# Side-chain changes in a minibinder against PCu(A)C

An arginine set among methionines, prolines and alanines marks the binding site on the target, the copper chaperone PCu(A)C from Deefgea. A 91-residue minibinder faces this surface with four strands, a loop and a helix. All structures and binding effects here are computed predictions, not experimental measurements.

Target sequence: MFKKLALFAALAFSANLSLAQDSVSVDQVWTRATPPQAANAGVFMTINSKTADQLLSASSDLASKTEIHEMKISDGVMKMRQMTAGLPVASNQTLTLAPGGYHIMLIGLKKGLVAGEKHALTLNFAKAGAINVSIDVKNIAHMPAAATHSH

Starting binder: MEKVIKKIKKKYPDVSAYIYKENGDLAIVLYFKIFGIQIELVLTKDGEEKEFIYGFSYELSEEEQKEFKEVLKDLKEALKELKELLKKESQ

Predicted starting complex, target first:
């Protein structure tokens, strides 16, 4: 009787862990080619999660540090802030990081970014853990069509 | 074009203006940084004007907000003047 209870507990634990790791997807990870003088760059993406999670931090070898930022314009006043608690993503939510909103800020670029390059980025989620993605460097004028601002 | 760039540089000496050429893409770029905010204005060959703004986390004072708005307005006017010059040259 004692051994049968331990076996069921182990199986339940394994199933729960597997579900948490599979719940987050990250797509369309991109940045723009940089001007020659640019010290910083913004990284954008689309995050989907089946269960509630939270993007806590990011890291990349491209920069001295990375931060999660928000830009907001309200009543003609621009506000810039770091999201130090990270970004929550609700169950079955699409969270979009786009120009004029949330973004990953690469601070102190070690080199200029040239259109066509691909670079590594690690995203750390509270439940899903570390997710490795590839940043696509787009041309200087790139704006994604999915943003629905192509009007 | 040199006239428009000289005019904006007289008011904002640290503004950068350059021609972007990559893989057949062509654009004029104005770059400026103020109060830790990075401003990139892009005029494409097809006449599209785009702005990209990146900043560090801190709140701008009312006076800093006013100055930022004036800078952005002046840079956007310079980009519009460049756009009109490109229209004339294509005629």
């Amino acid at each position: 009787m004692f051994k049968k209870l331990a076996l069921f507990a182990a199986l339940a634990f394994s199933a729960n862990l597997s579900l948490a790791q599979d719940s987050v997807s990250v797509d369309q990870v991109w940045t723009r080619a940089t001007p020659p003088q640019a010290a910083n760059a913004g990284v954008f993406m689309t995050i989907n999660s089946k269960t509630a999670d939270q993007l806590l931090s990011a890291s990349s070898d491209l920069a001295s540090k990375t931060e999660i930022h928000e830009m907001k314009i309200s009543d003609g006043v621009m506000k810039m802030r770091q999201m130090t608690a990270g970004l929550p993503v609700a169950s079955n939510q699409t969270l979009t990081l786009a120009p004029g909103g949330y973004h990953i800020m690469l601070i102190g670029l070690k080199k200029g970014l040239v259109a066509g390059e691909k670079h590594a980025l690690t995203l750390n989620f509270a439940k899903a853990g570390a997710i490795n993605v590839s940043i696509d460097v787009k041309n200087i004028a790139h704006m994604p069509a999915a943003a629905t601002h192509s009007h | 074009m040199e006239k428009v760039i000289k005019k904006i540089k007289k008011k904002y000496p640290d503004v950068s203006a350059y021609i972007y050429k990559e893989n057949g893409d062509l654009a004029i770029v104005l770059y400026f940084k103020i109060f830790g905010i990075q401003i990139e204005l892009v005029l494409t060959k097809d006449g599209e004007e785009k702005e990209f703004i990146y900043g560090f986390s801190y709140e701008l004072s009312e006076e800093e907000q006013k100055e930022f708005k004036e800078v952005l307005k002046d840079l956007k006017e310079a980009l519009k003047e460049l756009k009109e010059l490109l229209k004339k040259e294509s005629q």

The arginine, target Arg32, forms a salt bridge with binder Glu40. Each step mutates the binder and is compared with the template, meaning the best design up to that point.

## 1. Tyrosine 31 to aspartate and isoleucine 37 to serine

Binder Tyr31, on strand 2, lies against target Pro35, Gln37 and Ala38, while binder Ile37, on strand 3, touches target Met78. The double variant loses predicted affinity and is set aside.

Asp31 finds no stable partner, and Ser37 meets target Met80. Hydrogen bonds from binder Ser16 and Gln38 to the target also disappear. Removing a broad ring from the target loop is a plausible cost, although the two mutations cannot be separated.

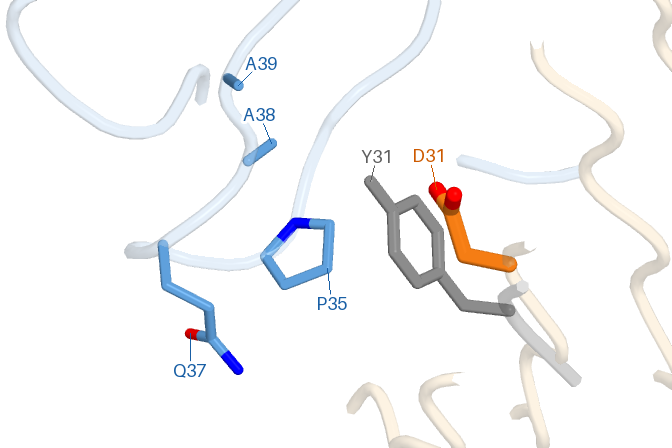
Tyrosine 31 to aspartate near target Pro35, Gln37 and Ala38, with the old side chain gray, the new one orange and target residues blue. Dashes in these pictures mark polar contacts in a single prediction; the text counts only contacts that most of the models share.

## 2. Lysine 50 to alanine

Binder Lys50, on strand 4, touches target Ala141 and hydrogen-bonds to its backbone. The alanine variant is predicted to bind better and becomes the template.

Ala50 rests against target Met143, which binder Val42 and Glu48 now also reach, while some contacts with target Ala33, Ile140 and Ala141 lapse. The short side chain probably makes room for the methionine, a gain that appears to outweigh the lost hydrogen bond.

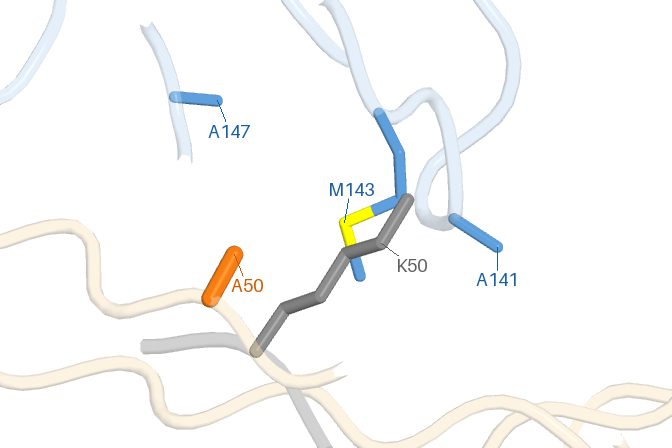
Lysine 50 to alanine near target Ala141, Met143 and Ala147.

## 3. Tyrosine 18 to serine

Binder Tyr18, on strand 1, covers target Pro35 and Pro36. Grafting serine onto the template here greatly loosens its predicted grip, so tyrosine stays.

Ser18 makes no lasting contact, and binder Val42 and Glu48 let go of target Met143. Aromatic rings stack well against proline, and a small hydroxyl side chain probably cannot replace that surface.

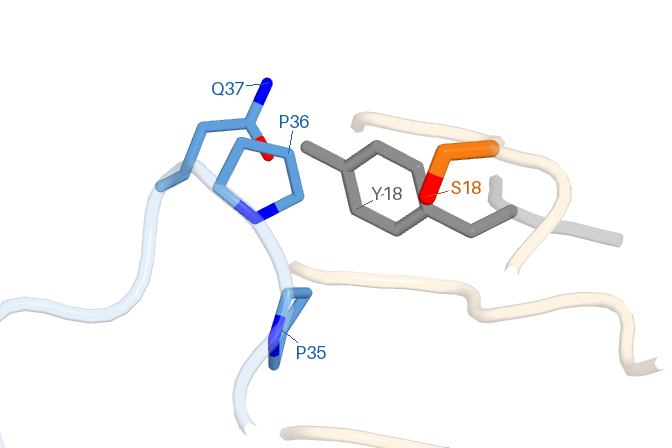
Tyrosine 18 to serine beside target Pro35, Pro36 and Gln37.

## 4. Alanine 27 to valine

Binder Ala27, on strand 2, only grazes target Ala141. The valine variant loses much of its predicted affinity and is dropped.

Val27 contacts target Ile140 and Ala141, but hydrogen bonds from binder Ser16 to target Gln37 and from binder Ser57 to the target Gln82 backbone are lost. The branched side chain may act as a wedge, adding local contact at the expense of the wider fit.

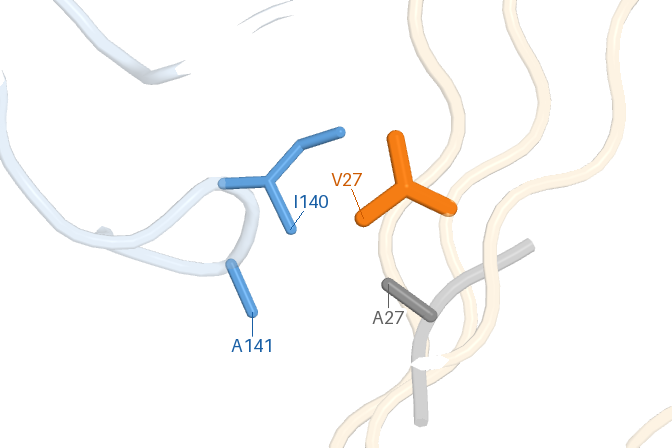
Alanine 27 to valine near target Ile140 and Ala141, with the template laid onto the new pose.

## 5. Valine 29 to leucine

Binder Val29, also on strand 2, sits against target Ile140. With leucine, predicted binding is about the same, and the template keeps valine.

Leu29 retains that contact and adds target Pro35, while binder Ser57 loses its hydrogen bond to target Gln82. The position seems to accept a slightly longer aliphatic side chain without net benefit.

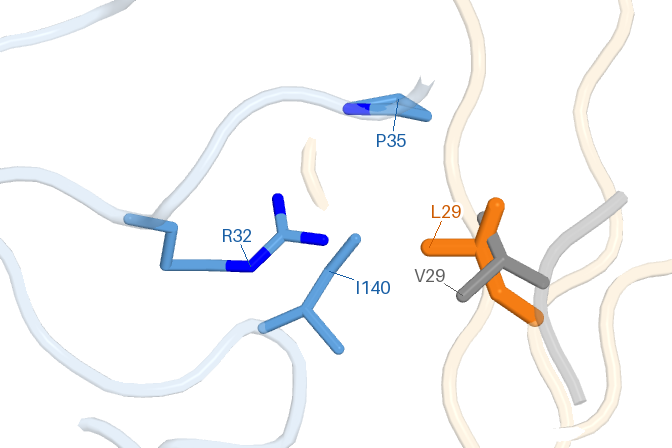
Valine 29 to leucine among target Arg32, Pro35 and Ile140.

## 6. Asparagine 23 to aspartate and isoleucine 53 to proline

Binder Asn23 lies in a loop with no regular target partner, whereas Ile53, on strand 4, nestles among target Met71, Met78 and Met80. Adding both mutations sharply weakens the modelled grip, and neither is kept.

Asp23 remains unengaged, and Pro53 holds only target Met71. Proline offers less reach and lacks the backbone NH used in strand pairing, making it the likelier cause, though it is not tested alone.

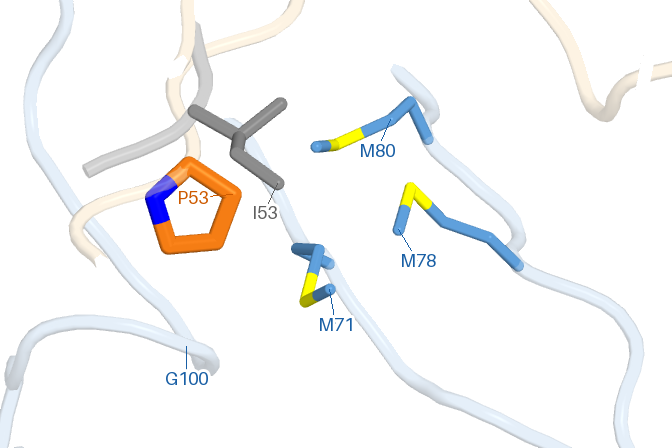
Isoleucine 53 to proline near target Met71, Met78 and Met80.

## 7. Glutamine 38 to methionine

Binder Gln38, on strand 3, touches target Ala38 and Asn40 and hydrogen-bonds to the latter's backbone. The methionine variant suffers a large loss of predicted affinity and is discarded.

It cannot be placed reliably on the target, so its contacts are unknown. Methionine is similar in length to glutamine but its side chain donates no hydrogen bond, which suggests that the amide helps anchor this target segment.

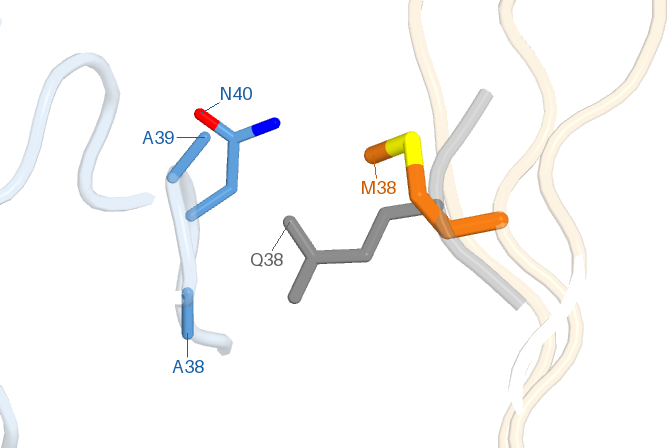
Glutamine 38 to methionine beside target Ala38, Ala39 and Asn40.

## 8. Alanine 50 to valine and serine 57 to asparagine

Binder Ala50 contacts target Met143, and binder Ser57, in a loop, hydrogen-bonds to the target Gln82 backbone. This variant is predicted to bind far worse, leaving the template unchanged.

Val50 still touches the methionine, but binder Val42 and Glu48 no longer do. Asn57 merely brushes target Met80, Arg81 and Gln82. Crowding at position 50 would agree with step 2, although the loop mutation may contribute as much.

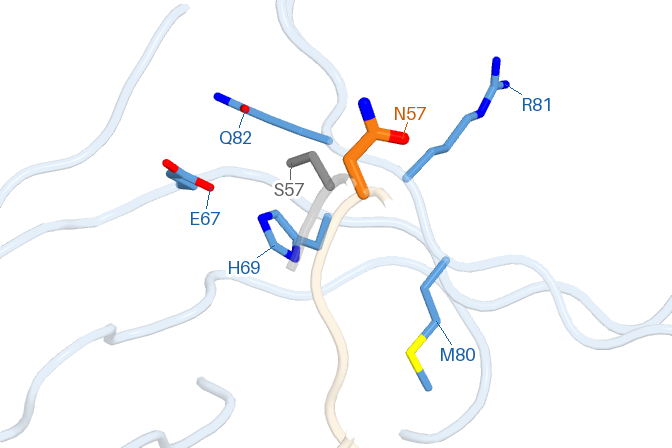
Serine 57 to asparagine near target Met80, Arg81 and Gln82.

## 9. Glutamate 48 to tryptophan and lysine 69 to leucine

Binder Glu48, on strand 4, flanks target Met143. Binder Lys69, on helix 2, touches target Gly76 and hydrogen-bonds to its backbone. Grafting the pair onto the template greatly loosens its computed grip, and both are dropped.

No dependable binding geometry emerges. Tryptophan may crowd the methionine, and leucine cannot supply the lysine's hydrogen bond, but neither effect is isolated.

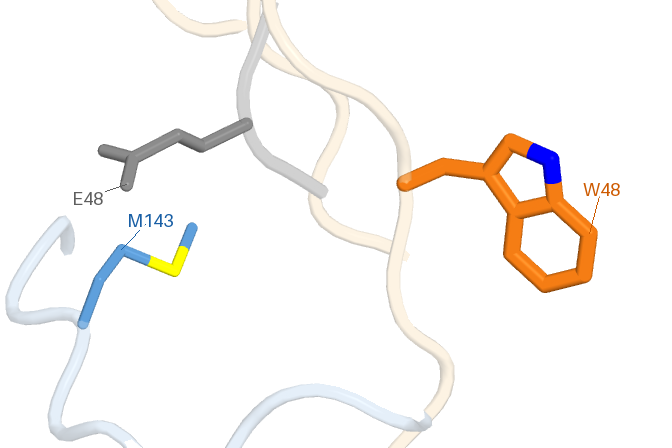
Glutamate 48 to tryptophan near target Met143, with the variant laid onto the template's pose.

## 10. Glutamate 48 to tyrosine and glutamate 51 to glutamine

On binder strand 4, Glu48 contacts target Met143 and Glu51 lightly touches target Pro99. The double variant loses predicted affinity heavily and is not retained.

Its placement is too uncertain to assign contacts. Together with step 9, this suggests that a large ring suits position 48 poorly, although both tests include a second mutation and this one removes two negative charges.

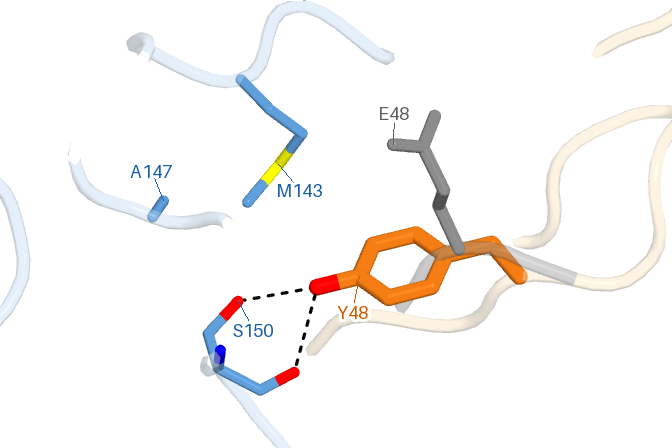
Glutamate 48 to tyrosine near target Met143, Ala147 and Ser150.

## 11. Tyrosine 54 to tryptophan

Binder Tyr54, on strand 4, lies over target Ala41, Gly42 and Met105. With tryptophan, modelled binding is far worse, so tyrosine remains.

Trp54 exchanges target Gly42 for His103, and binder Tyr31 loses a hydrogen bond to the target Gln37 backbone. Glycine lets a ring approach the target strand closely, and the larger indole may not seat in the same way.

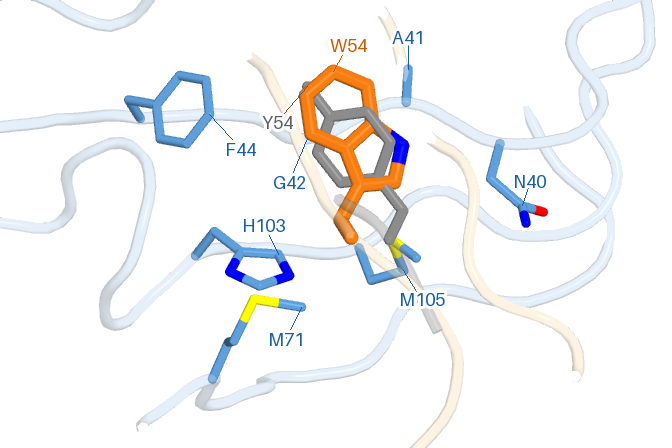
Tyrosine 54 to tryptophan among target Ala41, Gly42, His103 and Met105.

## 12. Valine 42 to aspartate and glutamine 65 to phenylalanine

Binder Val42, on strand 3, meets target Ala141 and Met143. Binder Gln65, on helix 2, touches target Val77 and hydrogen-bonds to the target Met78 backbone. Together the mutations severely weaken the predicted grip and are set aside.

The modelled complex has no trustworthy arrangement. Burying a carboxylate against nonpolar residues is usually costly, and phenylalanine removes a hydrogen-bonding amide, so either could be responsible.

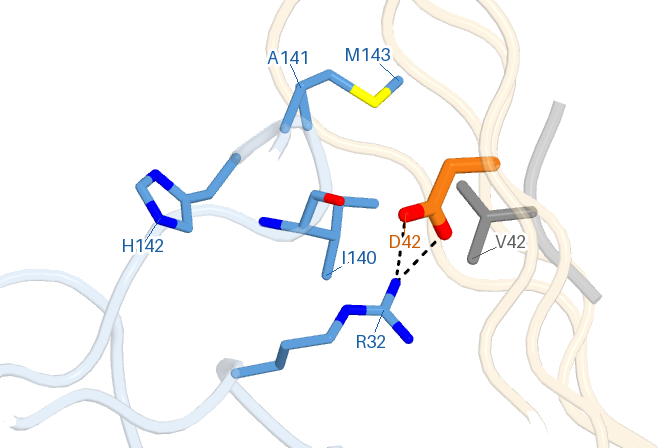
Valine 42 to aspartate near target Arg32, Ala141 and Met143.

## 13. Leucine 72 to glutamate

Binder Leu72, on helix 2, makes only glancing contact with target Met78. The glutamate variant loses a great deal of predicted affinity, and leucine stays.

Glu72 has no persistent partner, and binder Ser57 and Gln65 lose hydrogen bonds to the target backbone. The small original contact hardly explains so large an effect. The charge may disturb how the helix sits within the binder.

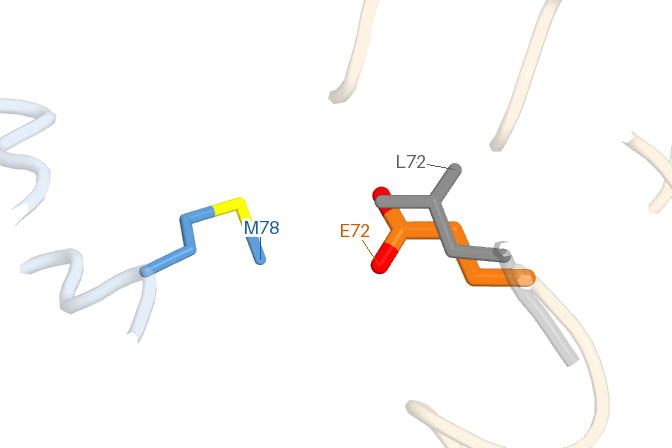
Leucine 72 to glutamate near target Met78.

## 14. Glutamate 51 to leucine and phenylalanine 52 to alanine

Binder Glu51 skims target Pro99, while its neighbor Phe52 fits against target Trp30, Arg32, Phe44 and Pro99. The variant is expected to bind far worse and is discarded.

Its new contacts cannot be established with confidence. Alanine would leave the space among these target side chains largely empty, which is the more likely explanation, though Leu51 may share the cost.

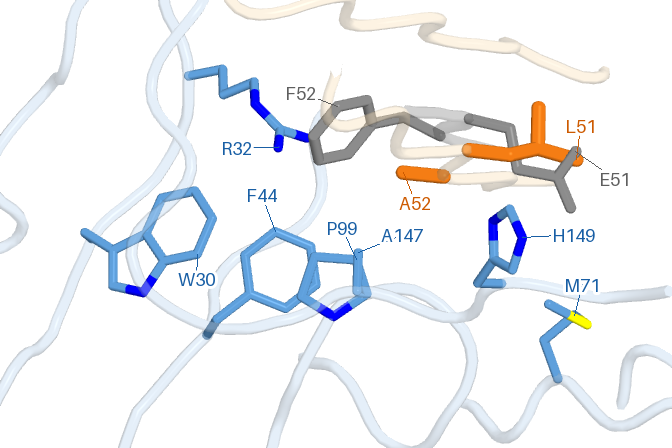
Glutamate 51 to leucine and phenylalanine 52 to alanine near target Trp30, Arg32, Phe44 and Pro99.

## 15. Phenylalanine 56 to aspartate and tyrosine 58 to glutamate

In the binder loop after strand 4, Phe56 touches target Ile107 and Tyr58 just reaches target Met80. Grafting both mutations onto the template improves its predicted grip, and they are carried forward with Ala50.

Asp56 makes only faint contacts, while Glu58 lies against target Arg81. Binder Ser57 trades its hydrogen bond to target Gln82 for bonds to the target Met80 backbone, including a backbone-to-backbone pairing. Binder Phe68 also reaches that methionine, although contacts with target Met71 and His69 are lost elsewhere. The acidic loop may complement the arginine and settle along the target strand, but neither mutation can be credited alone.

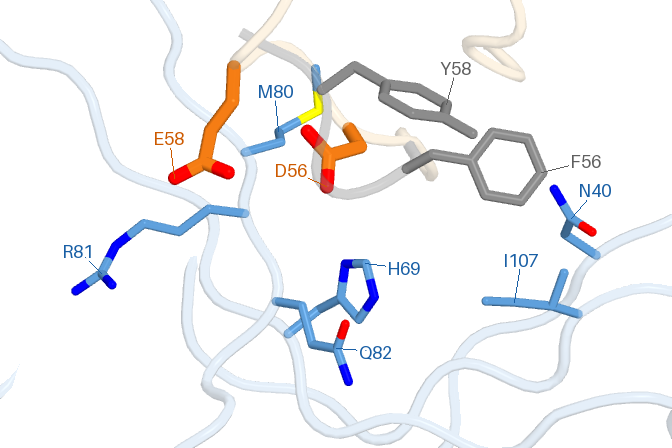
Phenylalanine 56 to aspartate and tyrosine 58 to glutamate near target His69, Met80, Arg81, Gln82 and Ile107.

## 16. Phenylalanine 68 to leucine

Binder Phe68, on helix 2, spans target Met78 and Met80. The leucine variant roughly keeps its predicted affinity, and the template retains phenylalanine.

Leu68 only grazes target Met80. The ring's direct contacts therefore seem dispensable, at least when another hydrophobic residue fills the position.

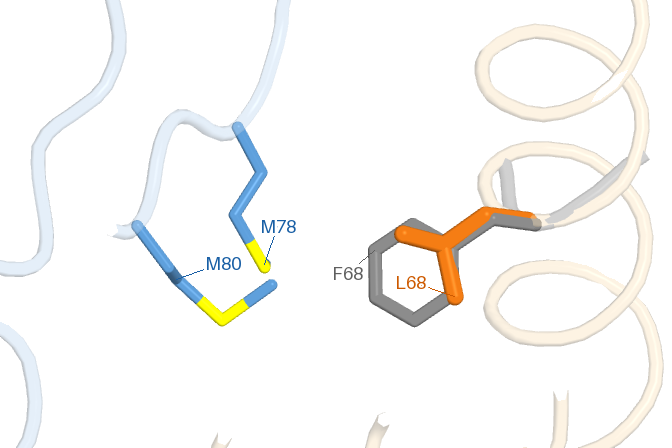
Phenylalanine 68 to leucine beside target Met78 and Met80.

## 17. Phenylalanine 68 to histidine and lysine 69 to proline

Binder Phe68 contacts target Met78 and Met80, while binder Lys69 now scarcely reaches target Gly76. The double variant is predicted to bind far worse and is not adopted.

Neither new residue holds a target contact. The binder shifts, separating its Tyr18 from target Pro36 and its Tyr31 from target Pro35. Proline probably distorts the helix, although the more polar histidine may also contribute.

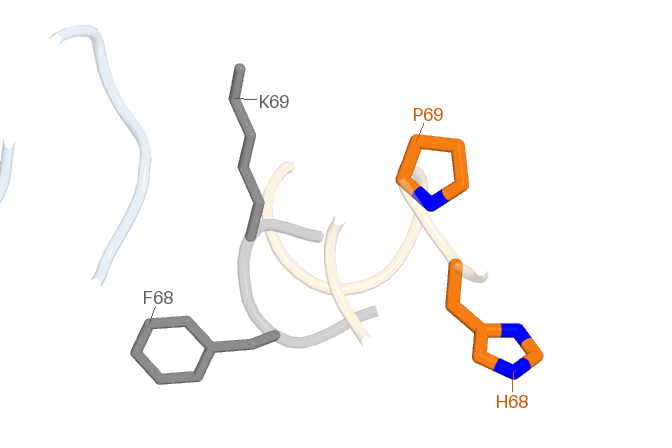
Phenylalanine 68 to histidine and lysine 69 to proline, with the template laid onto the new pose.

## The resulting design and the target's preferences

The best design comes from step 15 and combines lysine 50 to alanine, phenylalanine 56 to aspartate and tyrosine 58 to glutamate. It is predicted to bind far better than the starting binder, and its interface is modelled with confidence.

Final binder: MEKVIKKIKKKYPDVSAYIYKENGDLAIVLYFKIFGIQIELVLTKDGEEAEFIYGDSEELSEEEQKEFKEVLKDLKEALKELKELLKKESQ

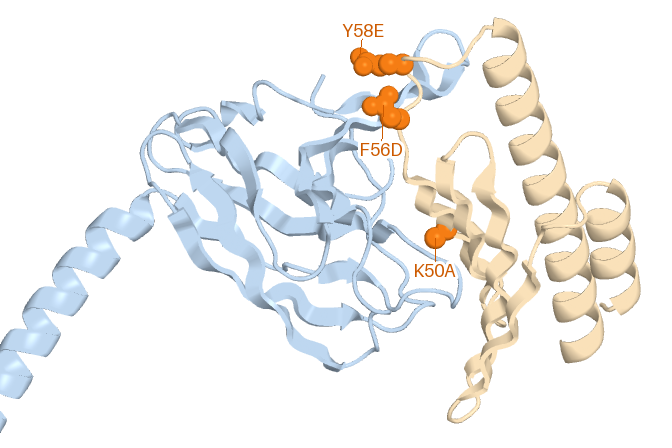
The final complex, with the target pale blue, the binder pale orange and side chains that differ from the start as orange spheres.

The predictions favor aromatic side chains across the binder's sheet: Tyr18 and Tyr31 on the target's Pro35 loop, Phe52 beside target Trp30 and Phe44, and Tyr54 over target Gly42. Binder Ile53 supplies aliphatic contact with target Met78 and Met80. The evidence for positions 31, 52 and 53 comes from paired mutations.

Around target Ala141 and Met143, they favor small nonpolar binder residues, with alanine at 27 and 50 and probably valine at 42. Binder position 29 accepts valine or leucine, 68 accepts phenylalanine or leucine, and 72 prefers leucine to glutamate.

The favored polar features are binder Gln38, bonded to the backbone of target Ala39 and Asn40, and an acidic binder loop around Ser57, beside target Met80 and Arg81. The salt bridge from binder Glu40 to target Arg32 persists but is untested.

The predictions argue against stripping rings from the sheet, replacing the Gln38 amide with a nonpolar group, or adding bulk at 27 and 54. Less certainly, they also disfavor larger residues at 48 and 50, a charge at 42, and proline within the contacting strand or helix.